Sequence variants of a minibinder against a histidine phosphatase family protein

The target is a histidine phosphatase family protein with the sequence: MATRVLFLARHGEQDRPEAGTDTGLTGRGRRQATLLGERLRRTPLTAVHHGPLRRAAETAGLVAAALPGVPVYADETVGDHLPHDTAPAGLPPAYAGLLAGFDEPDRIDGPRRTAEAVARFAAPPADGDVRELVVTHAFLIAWLVRHALDAPERRWLGLNFHNGGLTVIRYSSGGPPTLIALNDVAHLPPDLRATGLPPPYTF

The starting minibinder has the sequence: MKIKEAKAKEIDGDKYLILEFEDVIVLIKSKDAEEKEEFAKELAKNNIEIPPDDLIDMFEMMMEMFVNSR

The two are predicted to dock like this:
């Protein structure tokens, strides 16, 4: 029975983030990515995939420097997409505000792209065992965790991930997916453990 | 409270975001006023309710969530 072990990493800290801006990493973000690569250098990976935005691509490049011989692919489906057209009514103001920033194209295209990522990555492999890293964004990681746990669709909200943090899910035909690790930051010293969230949502 | 109108404006060399509600107008001094105007217009378009306690803090938190949580 073939298995997929899916390693999900949120990109490192983004430099000067603003709506619609495709910037790379801060110095802290590059340190987060390098430490992730050092953590993964002894993990047998069959491939690395990354979203198309600079912060994801730069993170993947720094990780891959520790993984000689592992192929690296860009993948549009693991970009920064709104995973679900979740209604803002009845949500706490912070989440209602978050959702309101997306327009109708985002609410149509995001779920479509996310469904493609689920079809591609959130299932047992067709042929032979694979161990794949996907360098992506908090939204897709939240959706994939929700999907693996079979939680109600809106519960992707409320899952948060550290920049450079690691989540691991195992897929096999022999049963439901296993969430092996959730937002593991053991490779990061305390001063590099950040999410970008505002103070009420940090610890 | 719902945003009726949002405009970025420069006054004496400083940038401000002007948020107009039904009964009040709020001015926020910010060098990012234009970006905040764009976000505020989306909140208005979607009829998002902002709690009346701490309007400025809540608006800023909503925008920070949108920009930085991904």

All structures described here, and every gain, loss or absence of change in affinity, are computed rather than measured.

The first variant introduces M61→L into the starting binder, and predicted affinity increases. In helix 2, M61 rests against target A94 and P198. Leucine keeps both partners and also reaches P200 and Y201, which suggests that its branched side chain fits this nonpolar, proline-rich surface more closely. Binder E35 also gains a hydrogen bond to the backbone of target A19. This variant becomes the reference, the best design so far, on which further mutations are made and judged.

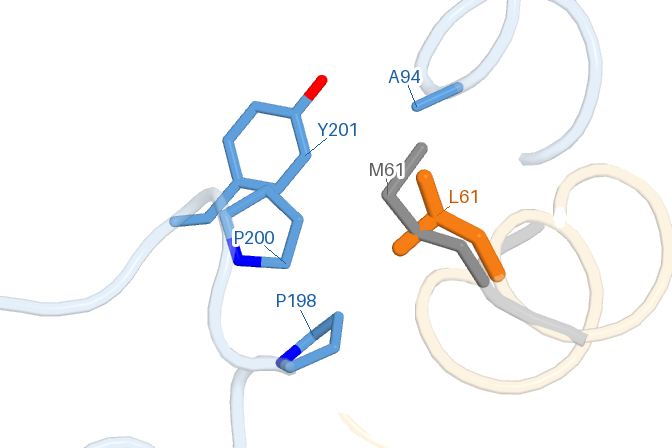
M61→L is shown with the old side chain in gray, the new one in orange and target A94, P198, P200 and Y201 in blue. Only one of the repeated predictions is pictured each time, with dashes for its possible hydrogen bonds; a bond that most other predictions lack is treated as absent in the text.

Combining V67→L with R70→I lowers predicted affinity. R70, the binder's last residue, forms a salt bridge with target D80, lies against F102 and F139, and makes backbone hydrogen bonds to R10, H11 and A138. Isoleucine still touches D80 and F102 but cannot pair with the charge, and its backbone bonds to target R55 instead. Binder residue 67 meanwhile moves from target P17 and E18 to R16. Either change could contribute, and neither is kept.

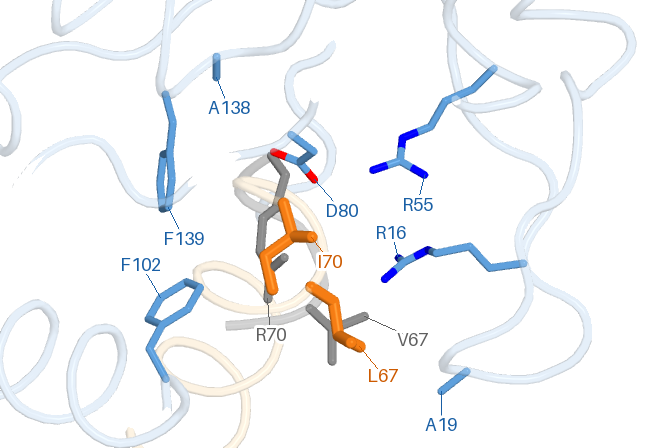
V67→L and R70→I are shown with target R16, R55, D80, F102 and F139.

The variant carrying D14→N and R70→V is inferior to the reference by the score. Binder position 14, in strand 2, has no lasting contact with the target in either form. V70 gives up the salt bridge to target D80 and the hydrogen bonds to R10 and A138, and settles against R55 and D80. The terminal mutation is therefore the likelier cause, although the pair does not isolate it.

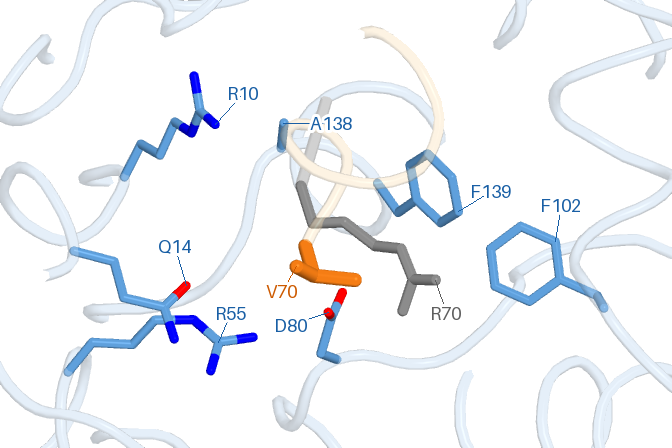
R70→V is shown with target R10, R55, D80, F102, A138 and F139.

Together, M58→Y and S69→L are predicted to destabilize the complex. Binder residue 58 meets target P93 as either methionine or tyrosine. In the terminal loop, S69 only grazes its surroundings, whereas leucine leans on target L197. However, binder L61 loses target P198, and binder I48 loses target P88, so the added bulk may disturb packing elsewhere. The reference is unchanged.

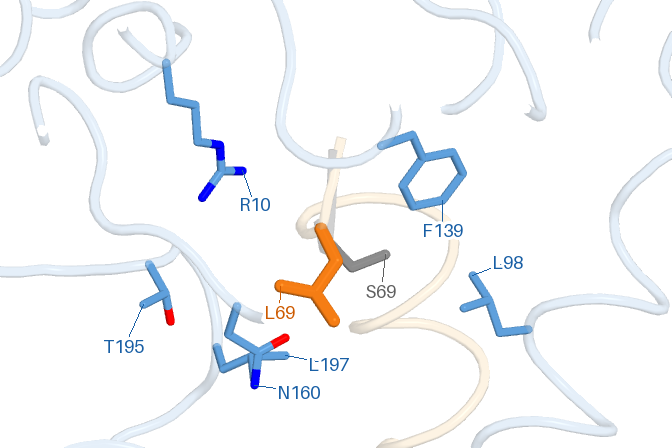
S69→L is shown among target R10, L98, F139 and L197.

With E35→I and F39→L, both in helix 1, predicted affinity decreases sharply. In the reference, binder E35 hydrogen-bonds to the backbone of target A19, and binder F39 covers target G97 and G101. Isoleucine has no polar group for that bond, and leucine may cover the flat glycine surface less well than a ring does. The variant cannot be placed reliably on the target, so these explanations rest on the old contacts alone.

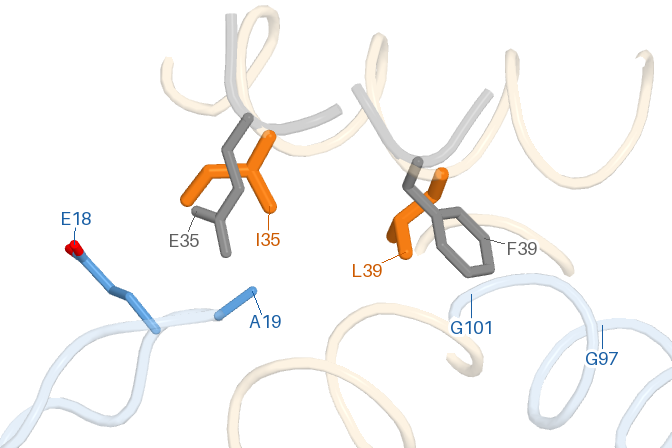
E35→I and F39→L are overlaid on the reference pose beside target E18, A19, G97 and G101.

With E42→K and V67→I, predicted affinity increases sharply. E42 in helix 1 only skims target residues A100 to D103, whereas lysine lies against G101 and hydrogen-bonds to its backbone. A positive charge may also be better suited to the vicinity of the acidic D103. Binder I67 keeps the contacts that valine makes with target P17 and E18. The new hydrogen bond is a plausible source of the gain, but the two effects are not separated. Both mutations enter the reference.

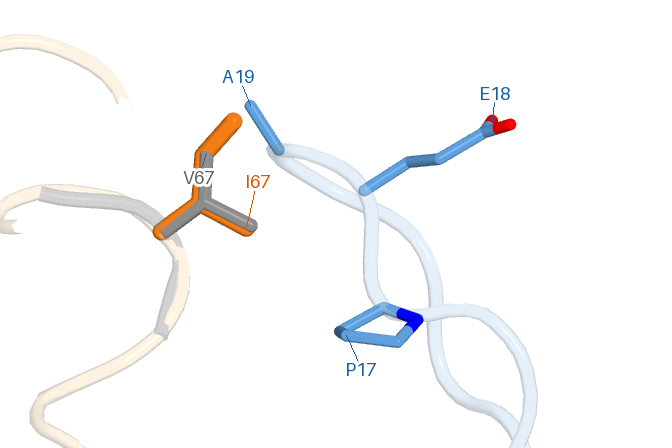
V67→I is shown with target P17, E18 and A19.

The pair F39→Y and M65→A is predicted to destabilize the complex strongly. M65 in helix 2 sits among target Y95, L98, P198 and Y201, while alanine scarcely reaches L98 and L197. Binder Y39 gains a hydrogen bond to the backbone of target G97 but leaves G101. Emptying a hydrophobic site probably costs more than that bond can return, though the tyrosine may carry its own penalty. Both mutations are discarded.

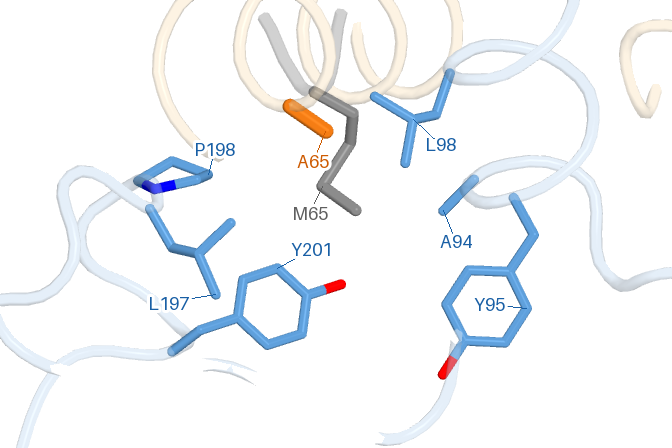
M65→A is shown with target Y95, L98, L197, P198 and Y201.

Introducing M63→Y and E64→R gives a variant that is superior by the score. Binder E64 touches only target P198. Arginine preserves that contact and extends to G196, hydrogen-bonding to its backbone, as suits a long side chain rich in donors. Binder residue 63 goes from no persistent contact to a marginal one with target E18. The contacts point to arginine as the larger contributor without proving it, and the reference takes on both mutations.

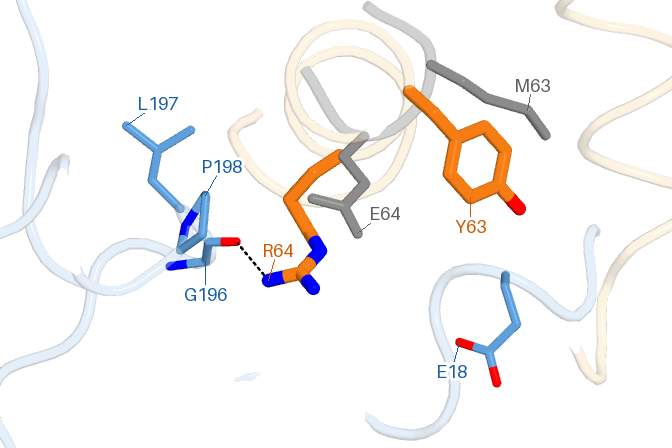
M63→Y and E64→R are shown with target E18, G196, L197 and P198.

When I67→Y accompanies R70→N, predicted affinity decreases. Tyrosine touches target E18, as isoleucine does. Asparagine retains the backbone hydrogen bonds to target R10 and A138, but loses the D80 salt bridge and the contacts with F102 and F139. This suggests that the arginine side chain matters in addition to its backbone. The reference stands.

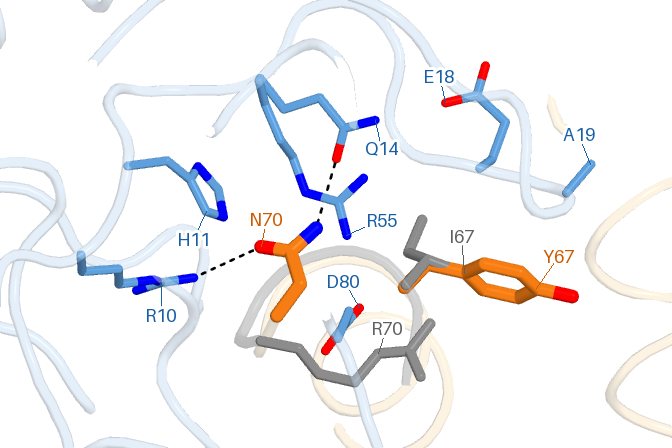
I67→Y and R70→N are shown with target R10, H11, E18 and D80.

A variant with N46→E and I48→W is far inferior by the score. Both original residues touch target A100, and neither replacement does. Glutamate instead forms a salt bridge with target R107, and tryptophan spreads over P88, A96 and L99. At target G101, the contact from binder F39 and the hydrogen bond from binder K42 both disappear. The new interactions may thus come at the expense of the seating of helix 1, and the pair is dropped.

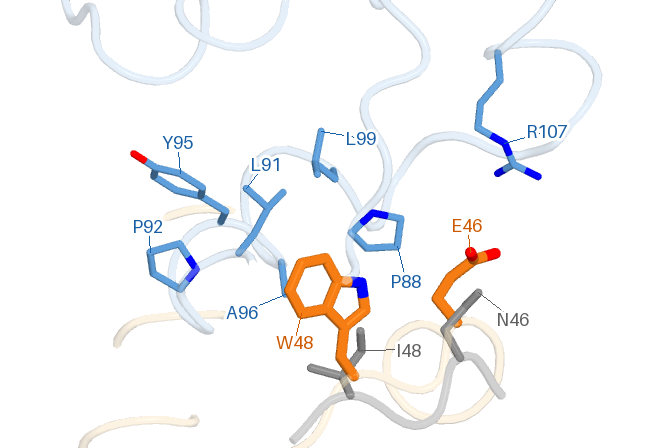
N46→E and I48→W are shown with target P88, A96, L99 and R107.

The mutations L61→F and F66→S bring a large decrease in predicted affinity. Binder F66 lies across target L98, G101 and F102, a nonpolar patch that the small, polar serine hardly reaches. Binder F61 keeps target A94 and Y201 but exchanges P198 for L98 and L197. Loss of the ring at position 66 is a likely cause, although a poorer fit at 61 cannot be excluded. Neither is retained.

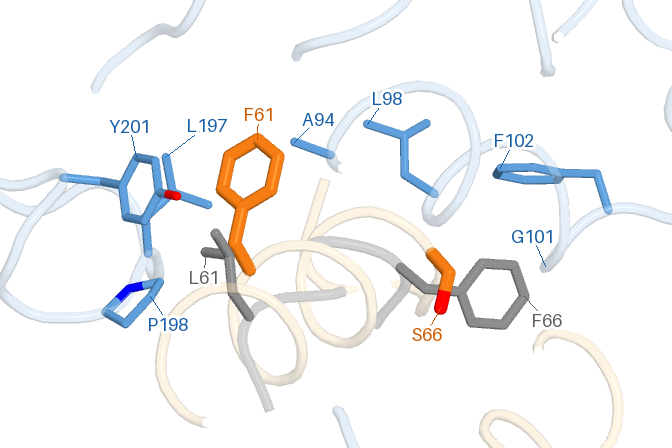
L61→F and F66→S are shown with target A94, L98, G101, F102, P198 and Y201.

Pairing N46→F with M58→H is predicted to destabilize the complex markedly. Phenylalanine keeps the contact with target A100 and adds R107. Binder M58 rests on target P93 and A94, whereas the more polar histidine finds no consistent partner, and nearby binder M62 also loses A94. Looser packing along helix 2 could explain the result, as could extra bulk at position 46. The reference stays the same.

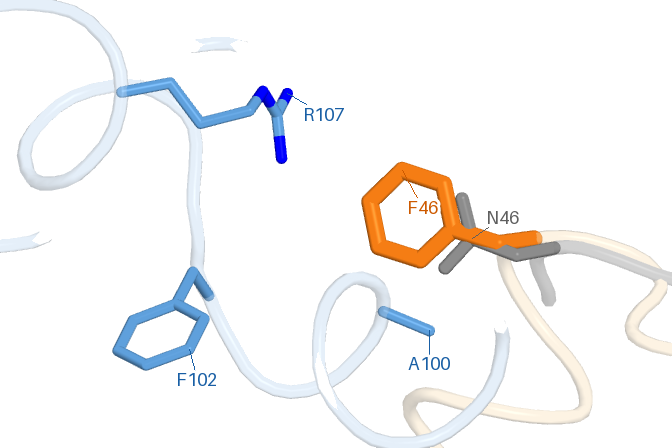
N46→F is shown with target A100, F102 and R107.

For L61→G with M62→E, predicted affinity decreases steeply. In the reference, these neighbors together cover target P93, A94, G97, P198 and Y201. No dependable binding arrangement is obtained for the variant, so its contacts are unknown. Presumably glycine removes packing and weakens the helix, while glutamate brings a charge to a nonpolar surface. The mutations are not carried forward.

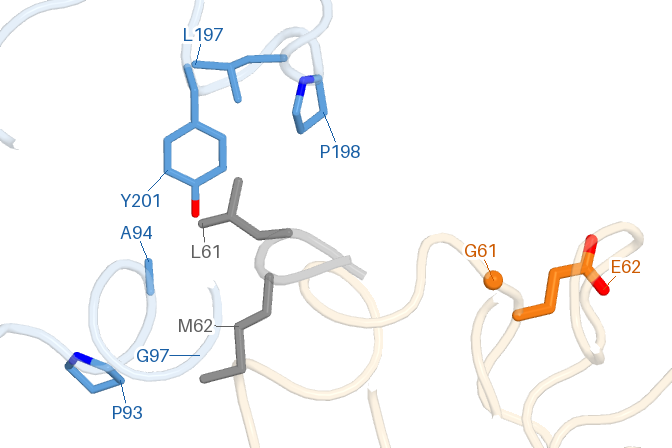
L61→G and M62→E are overlaid on the reference pose beside target P93, A94, G97, P198 and Y201.

The combination of F66→W and R70→A is inferior by the score. Tryptophan hydrogen-bonds to the backbone of target G101 but leaves L98, and binder K42 loses its own bond to G101. Alanine touches target D80 and H137 without a salt bridge or the contacts with F102 and F139. The result agrees with the other replacements of R70, though each comes with a second mutation. The reference keeps F66 and R70.

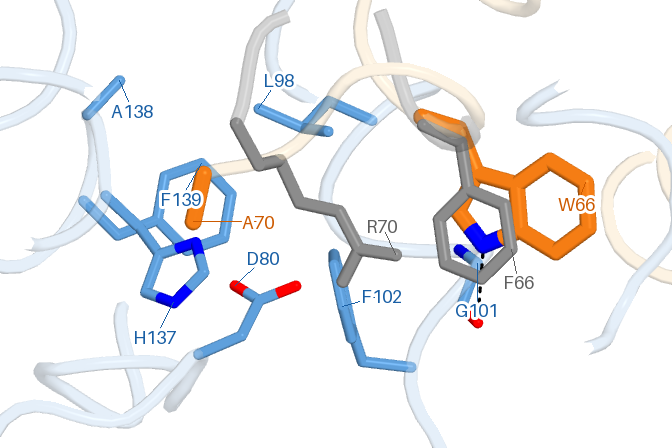
F66→W and R70→A are shown with target D80, L98, G101, F102 and H137.

The single mutation L43→V leaves predicted affinity essentially unchanged. L43 in helix 1 rests on target G97, while the shorter valine only brushes G97 and A100. This contact appears to contribute little, and the reference retains leucine.

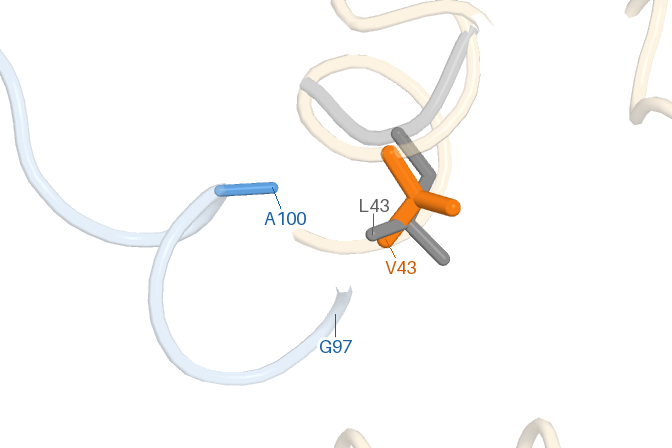
L43→V is shown with target G97 and A100.

The best design overall carries E42→K, M61→L, M63→Y, E64→R and V67→I, and its predicted affinity is far above that of the starting binder. Its sequence is: MKIKEAKAKEIDGDKYLILEFEDVIVLIKSKDAEEKEEFAKKLAKNNIEIPPDDLIDMFELMYRMFINSR

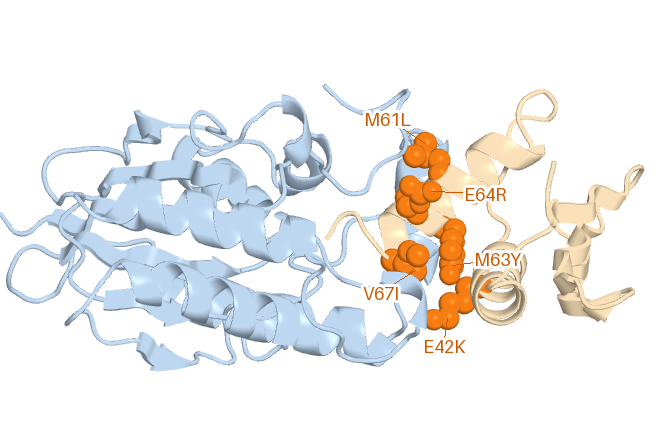
The final complex is shown with the target in pale blue, the binder in pale orange and the mutated side chains as orange spheres.

The predictions favor a binder that lays a hydrophobic helix face across target P93 to F102 and the loop around P198 and Y201. Leucine at binder position 61 is the only gain shown in isolation. Paired mutations support methionines at 58, 62 and 65 and phenylalanines at 39 and 66. Around this core, the favored design uses long, basic side chains: K42 and R64 bond to the backbones of target G101 and G196, and R70 pairs with target D80. Binder I67 and Y63 accompany the gains near target E18, and position 43 accepts either leucine or valine.

The predictions disfavor variants with small, polar or charged residues in the hydrophobic core, or without the terminal arginine. Variants with bulkier residues at binder positions 46, 48 or 69 also fare worse, which suggests that a new contact is of little value when it displaces existing ones.